Biochemist: The target is a type II toxin-antitoxin system PemK/MazF family toxin: MAVKANPQPGDVILVEFPFSDVEGSKQRPAVVVSASSYPDCENEVIVLMITSQIQRAVCETDCQLWDWREAGLTTPSAVRCRPATIRMERVKSILGRLSEPDWQAVRECLRRAFGI

The starting nanobody, numbered sequentially along its chain, is: QVKLEESGGGLVQAGRSLRLSCAASEHLSSLGRMGWFRQAPGKERESVAVIVIGVDLISYADSVKGRFTISRDNAKKTLYLQMNSLKPEDTAVYYCAANTPRNLWSSSWGQGTQVTVSS

The two are predicted to dock like this:
């Protein structure tokens, strides 16, 4: 079921992807990084994917989340700076929001990834 | 490599206070995030209090809000955790952590200091 209210920058959401693998998992957490007005044009948001496989998130642009529990996640997690544009209907739910320190860290990683 | 060394742990009665210290081998201004984590037996290590150095953005775990205060002394290269109104549930090994703004995918950790809160 689609989320009724638009997610905001810094929100941690559950994103539904088309079924494509044998594990059957098609829902993954992500953090919204697009501006509040971004969905107005195409009903989309830009997100960065969140992974519990923190040992694999070792790129200079990856970011460990320190306050993952308060953000609505159930296990230690990291943000990988792999932007994806997601149609709003794929947003299953809002799990929470990054703490201010974690949001600042993610924003810094995003700046570095885009060279700005 | 920043080295971090925690101190100030111990056995304390519920309702009392304790202050933890974390001495860093570098000036705190060269670090990005610093924070305190704790790990009770059989549980995941969890953040307790986090600060972004320079801009003083601070977060606390819900379980410690209003009781714990993170602070720093730049001259002493030291991060503090003031823990008031301690509860038995606060019993854990407390760790200091830091990373630099350029290395947010990896954290430096101290060896930890035990805090035990008795009834």
């Amino acid at each position: 079921m689609a989320v009724k209210a638009n997610p905001q920058p810094g929100d941690v959401i559950l994103v539904e992807f088309p079924f494509s693998d044998v594990e059957g998992s098609k829902q993954r957490p992500a953090v919204v990084v697009s501006a509040s007005s971004y969905p107005d044009c195409e009903n989309e948001v830009i997100v960065l994917m969140i992974t519990s496989q923190i040992q694999r998130a070792v790129c200079e642009t990856d970011c460990q989340l320190w306050d993952w529990r308060e953000a609505g996640l159930t296990t230690p997690s990291a943000v990988r700076c792999r932007p994806a544009t997601i149609r709003m209907e794929r947003v299953k739910s809002i799990l929470g929001r990054l703490s201010e320190p974690d949001w600042q860290a993610v924003r810094e990683c995003l700046r570095r990834a885009f060279g700005i | 490599q920043v080295k971090l060394e925690e101190s100030g742990g111990g056995l304390v009665q519920a309702g009392r206070s304790l202050r933890l210290s974390c001495a860093a081998s570098e000036h705190l201004s060269s670090l990005g995030r610093m924070g305190w984590f704790r790990q009770a037996p059989g549980k995941e290590r969890e953040s307790v209090a986090v600060i972004v150095i320079g801009v003083d953005l601070i977060s606390y775990a819900d379980s410690v809000k209003g009781r714990f205060t993170i602070s720093r002394d730049n001259a002493k290269k030291t991060l503090y955790l003031q823990m008031n109104s301690l509860k038995p549930e606060d019993t854990a090994v407390y760790y200091c952590a830091a990373n630099t703004p350029r290395n947010l995918w990896s954290s430096s950790w101290g060896q930890g200091t035990q805090v035990t809160v008795s009834s």

Structural biologist: All structures and binding outcomes here are computed, not measured.

Biochemist: What happens with binder mutations Arg33 to Asn and Val50 to Lys?

Structural biologist: Arg33, in CDR1, forms a salt bridge with target Asp102, hydrogen-bonds to the Gln64 backbone and lies against Trp66 and Ala105. Val50, in CDR2, touches target Trp66 and Pro101. This candidate ranks far lower, with no reliable binding pose. Removing the salt bridge or putting charge against nonpolar rings could be responsible.

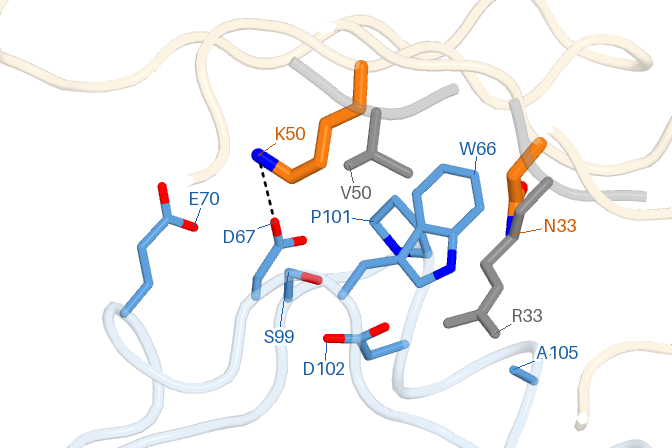
Arg33 to Asn and Val50 to Lys near target Trp66, Pro101 and Asp102, with old side chains gray, new ones orange and target residues blue. Throughout, dashed lines are the polar contacts of just the one model drawn; the text counts only contacts that most of the models share.

Biochemist: And Gly35 to Ser with Ser107 to Asp?

Structural biologist: Gly35 grazes target Trp66, while Ser107, in CDR3, hydrogen-bonds to Gln64 and Trp66. The pair is computed to be very unfavorable, and the model cannot place the binder confidently. Space beside the tryptophan may be too tight for either addition.

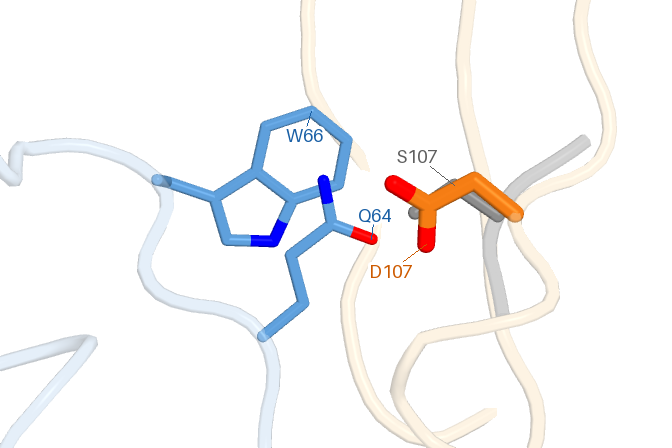
Ser107 to Asp beside target Gln64 and Trp66.

Biochemist: How about Ser59 to Ile and Ala98 to Val?

Structural biologist: Ser59, in CDR2, hydrogen-bonds to target Asp67 and touches the target's Pro101; Ala98 hardly reaches Trp66. The result is a much poorer predicted binder with no dependable pose. Isoleucine cannot supply serine's hydrogen bond, which may contribute.

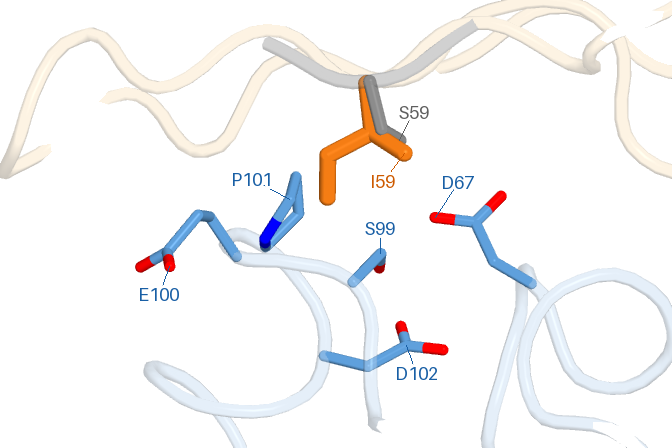
Ser59 to Ile, overlaid on the parent's pose, near target Asp67 and Pro101.

Biochemist: What about Arg33 to Tyr with Arg102 to Lys?

Structural biologist: Binder Arg33 pairs with target Asp102. Binder Arg102 pairs with target Glu60 and lies against the similarly charged Arg112. By the model, this candidate is far less likely to bind, and its placement is uncertain. Lysine preserves its position's charge while tyrosine does not, so Arg33 is the likelier loss.

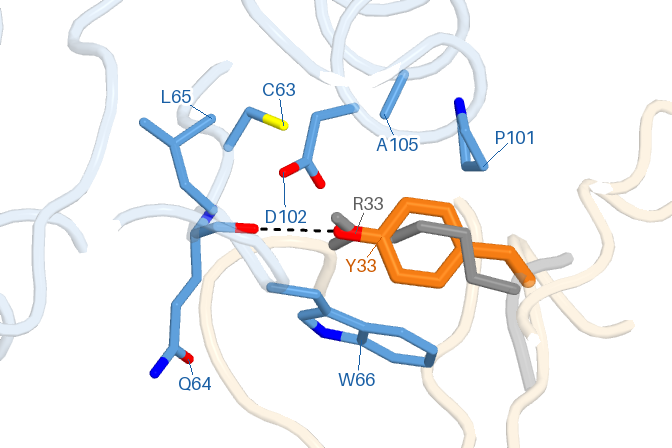
Arg33 to Tyr near target Gln64, Trp66 and Asp102.

Biochemist: Suppose Ser59 goes to Thr and Asn99 to Glu.

Structural biologist: Ser59 bonds to target Asp67, and Asn99, in CDR3, rests against Trp66. The candidate ranks lower. Thr59 touches target Ser99 and Pro101 but misses the Asp67 bond. Glu99 gains a hydrogen bond to Trp66, while binder Ser107 loses one to Gln64. The losses apparently outweigh the gains.

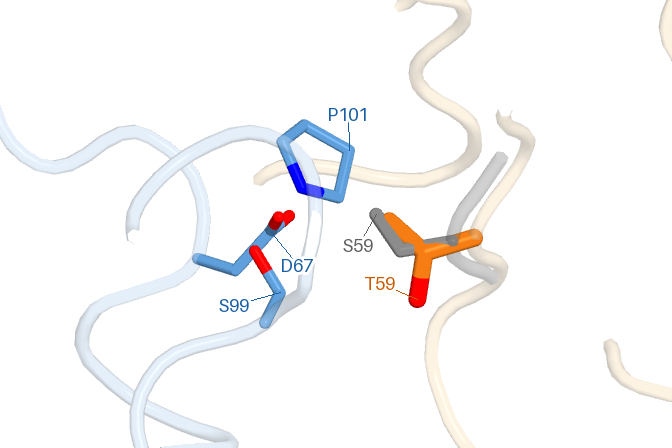
Ser59 to Thr near target Asp67, Ser99 and Pro101.

Biochemist: What do Val50 to Trp and Trp105 to Tyr do?

Structural biologist: Val50 touches target Trp66 and Pro101. Trp105, in CDR3, covers the target loop at Val58, Cys59, Glu60 and Asp62, hydrogen-bonding to the Val58 backbone. This candidate is predicted to bind more tightly and becomes the parent. Trp50 keeps valine's contacts, reaches Asp102 and hydrogen-bonds to Asp67. Tyr105 covers the same loop without the Val58 bond. The broad indole at 50 plausibly drives the gain, though the mutations arrive together.

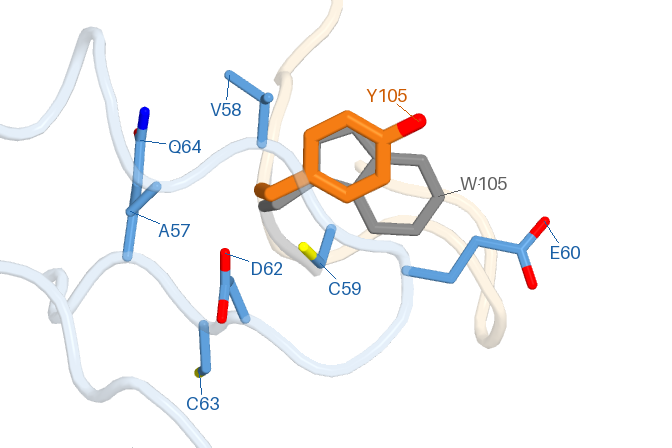
Trp105 to Tyr against target Val58, Cys59, Glu60 and Asp62.

Biochemist: How do Leu57 to Asn and Ala97 to Leu compare with that parent?

Structural biologist: Leu57 lies against the target helix at Glu100, Pro101 and Gln104, and Ala97 against Trp66. The candidate ranks far lower. Asn57 trades that packing for a hydrogen bond to Gln104, while Leu97 finds no new partner. Lost nonpolar coverage or crowding at Trp66 could explain it.

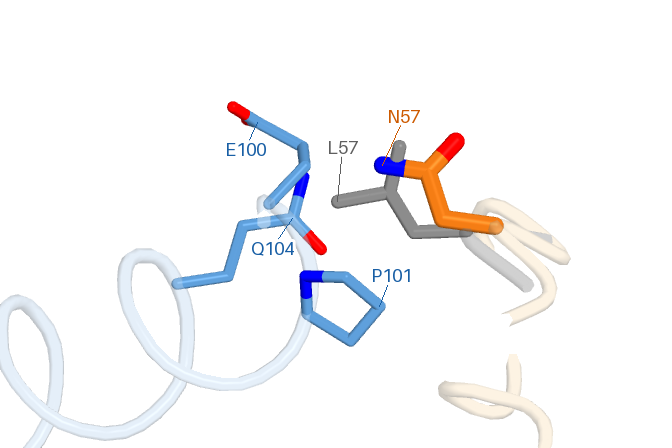
Leu57 to Asn near target Glu100, Pro101 and Gln104.

Biochemist: And Trp50 back to Val, with Arg102 to Pro?

Structural biologist: Trp50 spans target Trp66, Asp67, Pro101 and Asp102; binder Arg102 lies against target Arg112. The combination is computed to be unfavorable. Proline still touches Arg112, without the charge repulsion, but valine gives up both aspartates. That supports a role for Trp50, although proline may also constrain CDR3.

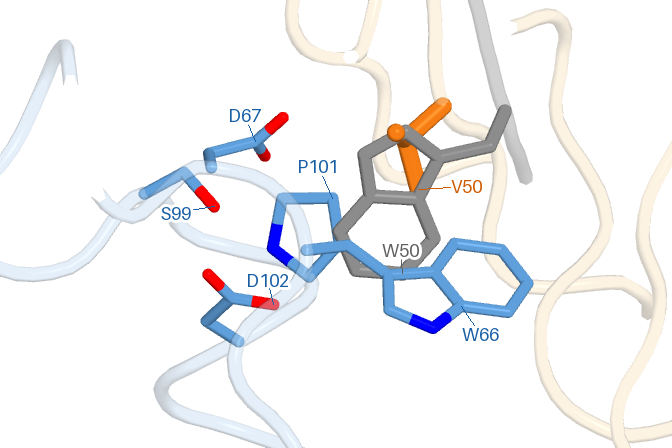
Trp50 to Val near target Trp66, Asp67, Pro101 and Asp102.

Biochemist: What of Gly35 to Thr and Ile58 to Val?

Structural biologist: Both binder residues are marginal contacts, Gly35 with target Trp66 and Ile58 with target Pro101. The candidate is a far poorer predicted binder, without a trustworthy pose. Such faint contacts do not explain this; perhaps position 35 has no room for a side chain.

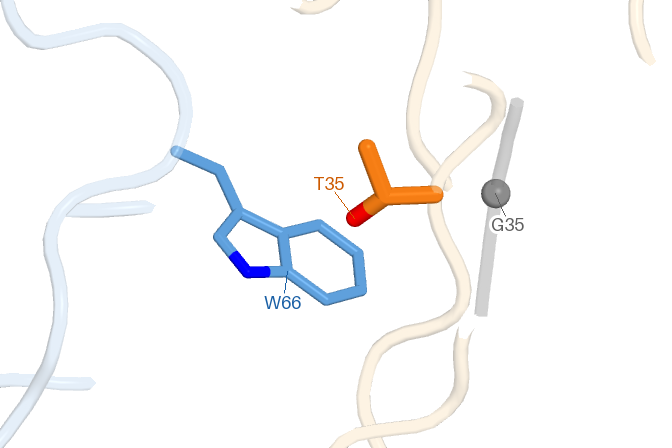
Gly35 to Thr, overlaid on the parent's pose, beside target Trp66.

Biochemist: What if Arg33 to Asn accompanies Gly35 to Leu?

Structural biologist: Arg33 engages target Gln64, Trp66 and Asp102, with Gly35 at the edge of Trp66. The model finds binding much less likely and settles on no clear pose. A missing salt bridge and added bulk are both plausible causes.

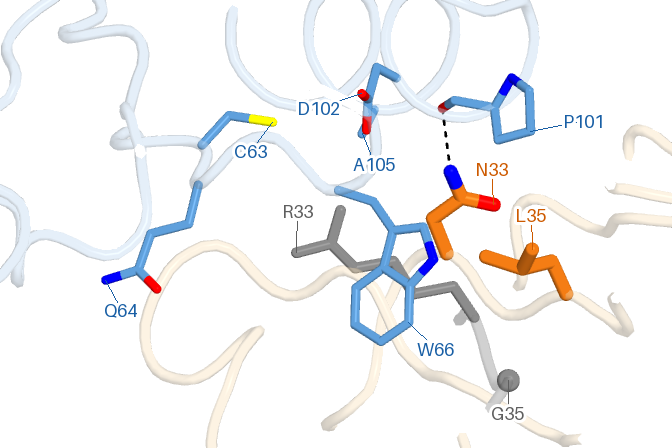
Arg33 to Asn and Gly35 to Leu near target Gln64, Trp66 and Asp102.

Biochemist: And Arg33 to Tyr with Leu104 to Ile?

Structural biologist: Arg33 holds the Asp102 salt bridge. Leu104, in CDR3, nestles against target Cys63, Ala105 and Cys109 and forms a backbone hydrogen bond with Gln64. This candidate ranks far lower and has no convincing placement. Every Arg33 replacement so far does likewise, suggesting its reach and charge matter, though none comes alone.

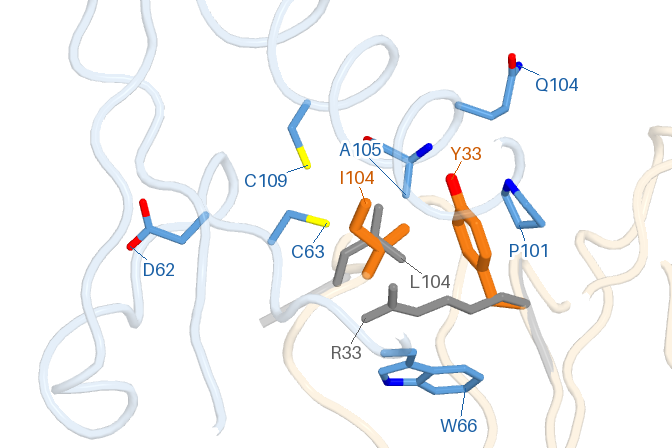
Leu104 to Ile and Arg33 to Tyr, overlaid on the parent's pose, near target Cys63, Trp66, Ala105 and Cys109.

Biochemist: How does Ile58 to Leu with Ser59 to Tyr fare?

Structural biologist: Ile58 brushes target Pro101, and Ser59 bonds to Asp67. The candidate is predicted to bind much more weakly. Leu58 remains peripheral. Tyr59 touches target Asp67, Glu70 and Pro101, but its hydrogen bond goes to Glu70. A small hydroxyl placed for Asp67 seems to suit this site better.

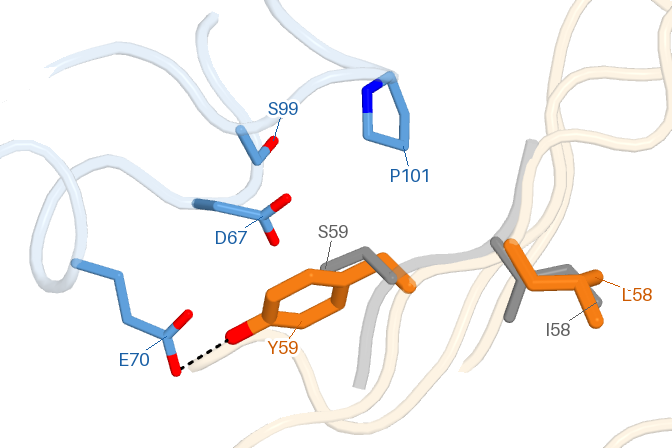
Ser59 to Tyr and Ile58 to Leu near target Asp67, Glu70 and Pro101.

Biochemist: What about Leu57 to Tyr and Tyr105 to Ser?

Structural biologist: Leu57 sits on the target helix, and Tyr105 on the loop from Val58 to Asp62. This is a poorer predicted binder. Tyr57 keeps leucine's partners. Ser105 hydrogen-bonds to the Val58 and Cys59 backbones but loses packing on Cys59 and Glu60, and the Gln64 bond. The loop probably prefers an aromatic cover.

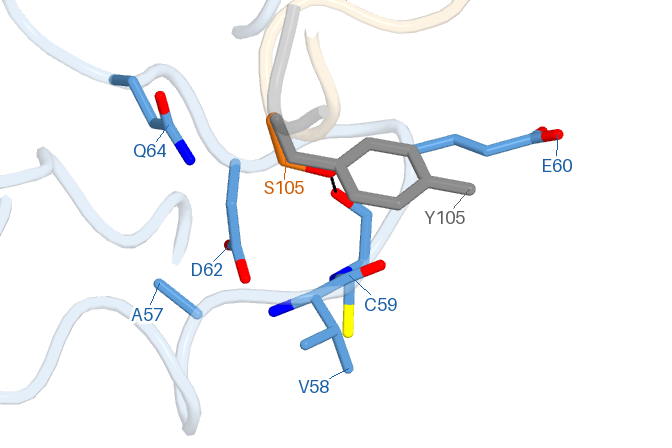
Tyr105 to Ser near target Val58, Cys59, Glu60 and Asp62.

Biochemist: And binder Asn99 to Met with Pro101 to Asp?

Structural biologist: These CDR3 residues only skim the target, at Trp66 and Arg112 respectively. The pair is computed to be strongly unfavorable. Met99 packs against Gln64 and Trp66, and Asp101 bonds to Arg112 through its backbone, without a salt bridge. Binder Leu57 loses Gln104, and Arg102 leaves Arg112. These shifts hardly explain so large a drop.

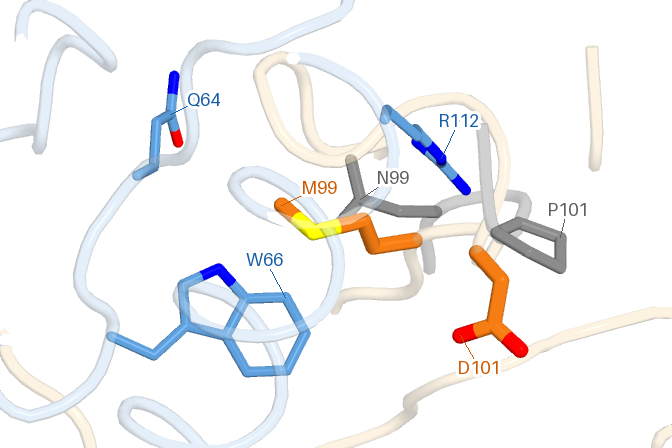
Asn99 to Met and Pro101 to Asp near target Gln64, Trp66 and Arg112.

Biochemist: What does binder Pro101 to Phe do alone?

Structural biologist: The proline has only a faint contact with target Arg112. The candidate ranks lower. Phe101 reaches Glu108 and makes a backbone hydrogen bond to Arg112, while binder Leu57 loses Gln104. Proline's rigidity may shape CDR3 in a way that added contacts cannot replace.

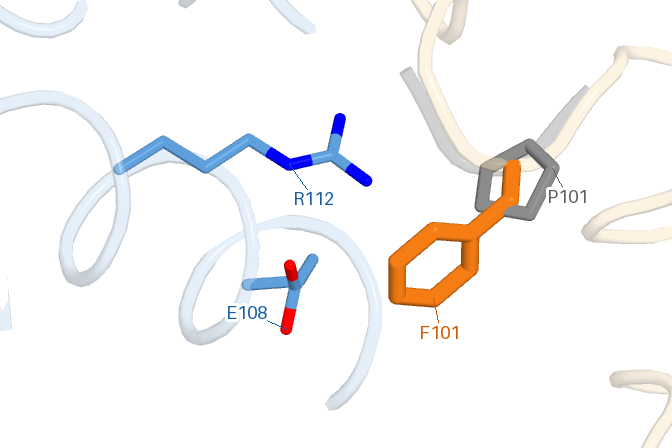
Pro101 to Phe near target Glu108 and Arg112.

Biochemist: And Val55 to Asn?

Structural biologist: Val55, in CDR2, has no consistent contact with the target. The candidate is a better predicted binder and becomes the parent. Asn55 hydrogen-bonds to target Gln104, although binder Leu57 no longer packs there and Arg102 no longer packs against Arg112. Pairing two amides at the interface edge probably supplies the gain.

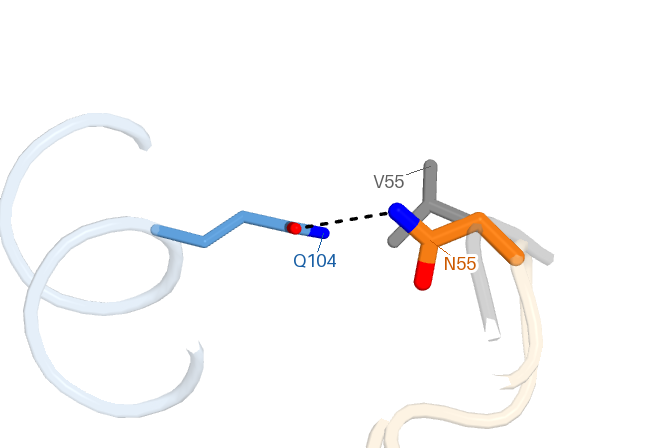
Val55 to Asn beside target Gln104.

Biochemist: What follows from Gly32 to Tyr with Ser107 to Thr?

Structural biologist: Gly32, in CDR1, makes no steady target contact, and Ser107 now only grazes Gln64 and Trp66. This candidate ranks higher and is carried forward. Tyr32 hydrogen-bonds to target Gln104 and rests on Ala105. Thr107 bonds to Gln64 and Trp66 and packs against the latter. Binder Glu46 also reaches Trp68, and Tyr105 gains a backbone bond with Asp62. Both new side chains combine a hydroxyl with nonpolar surface, and either could account for the improvement.

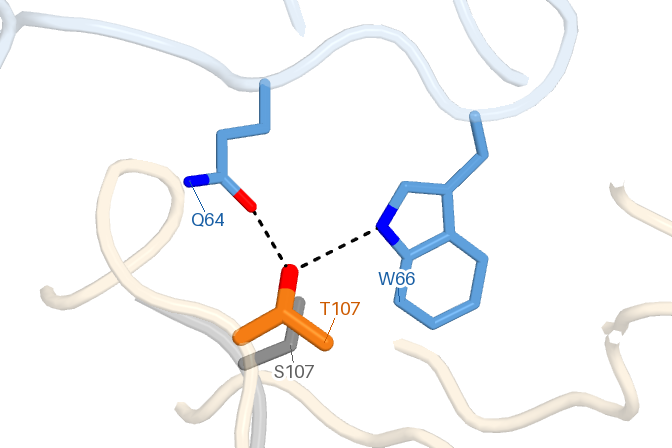
Ser107 to Thr beside target Gln64 and Trp66.

Biochemist: How about binder Pro101 to Asp with Leu104 to Ile?

Structural biologist: In this parent, Pro101 makes a backbone hydrogen bond to target Arg112, and Leu104 contacts Cys63, Gln64, Ala105 and Cys109. Weaker binding is predicted. Both replacements keep those contacts, but Tyr32 loses its bond to Gln104 and Tyr105 its bond to Asp62. A subtle change in CDR3 shape may be responsible.

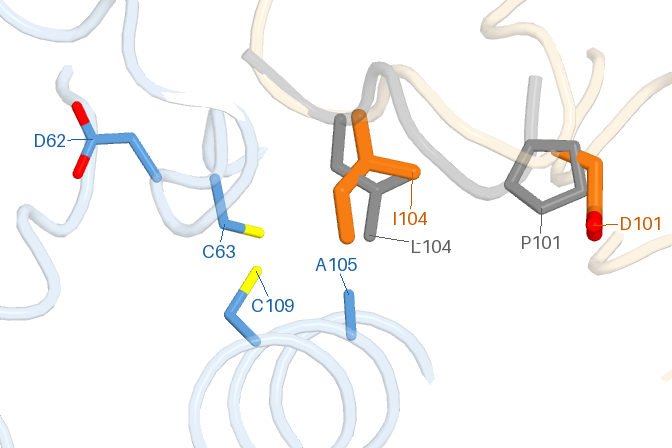
Leu104 to Ile and Pro101 to Asp, shown with target Cys63, Ala105 and Cys109.

Biochemist: Which design is best overall?

Structural biologist: The one carrying Gly32 to Tyr, Val50 to Trp, Val55 to Asn, Trp105 to Tyr and Ser107 to Thr. It ranks far above the start, with a confidently predicted interface: QVKLEESGGGLVQAGRSLRLSCAASEHLSSLYRMGWFRQAPGKERESVAWIVIGNDLISYADSVKGRFTISRDNAKKTLYLQMNSLKPEDTAVYYCAANTPRNLYSTSWGQGTQVTVSS

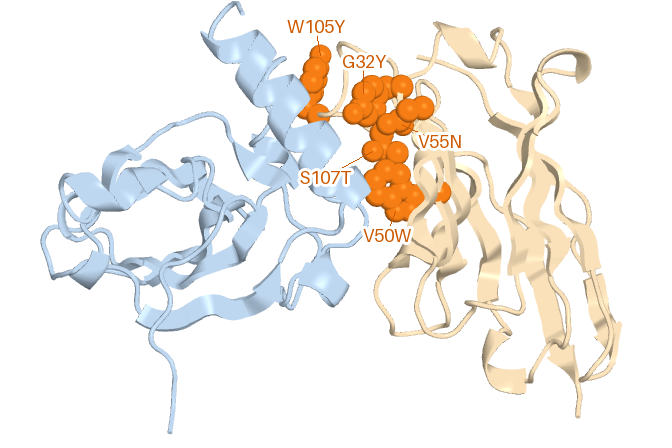
The final complex, with the target pale blue, the binder pale orange and side chains differing from the start as orange spheres.

Biochemist: So what does this target want from a binder?

Structural biologist: The predictions favor surrounding target Trp66 with binder Arg33, Phe37, Trp50, Ala97 and Thr107. Arginine at 33 also pairs with Asp102, while Ser47, Trp50 and Ser59 hydrogen-bond to Asp67, and framework Glu46 pairs with Arg69. The target helix suits nonpolar packing from Leu57 and Leu104, plus hydrogen bonds to Gln104 from Tyr32 and Asn55. Its loop from Val58 to Asp62 favors an aromatic ring at binder position 105.

The predictions discourage replacing binder Arg33 or Pro101, giving Gly35 a side chain, enlarging Ser59, or trading packing at 57 and 105 for small polar groups. Most of those lessons come from paired mutations and remain inferences. The favored designs extend the interface while preserving its central contacts.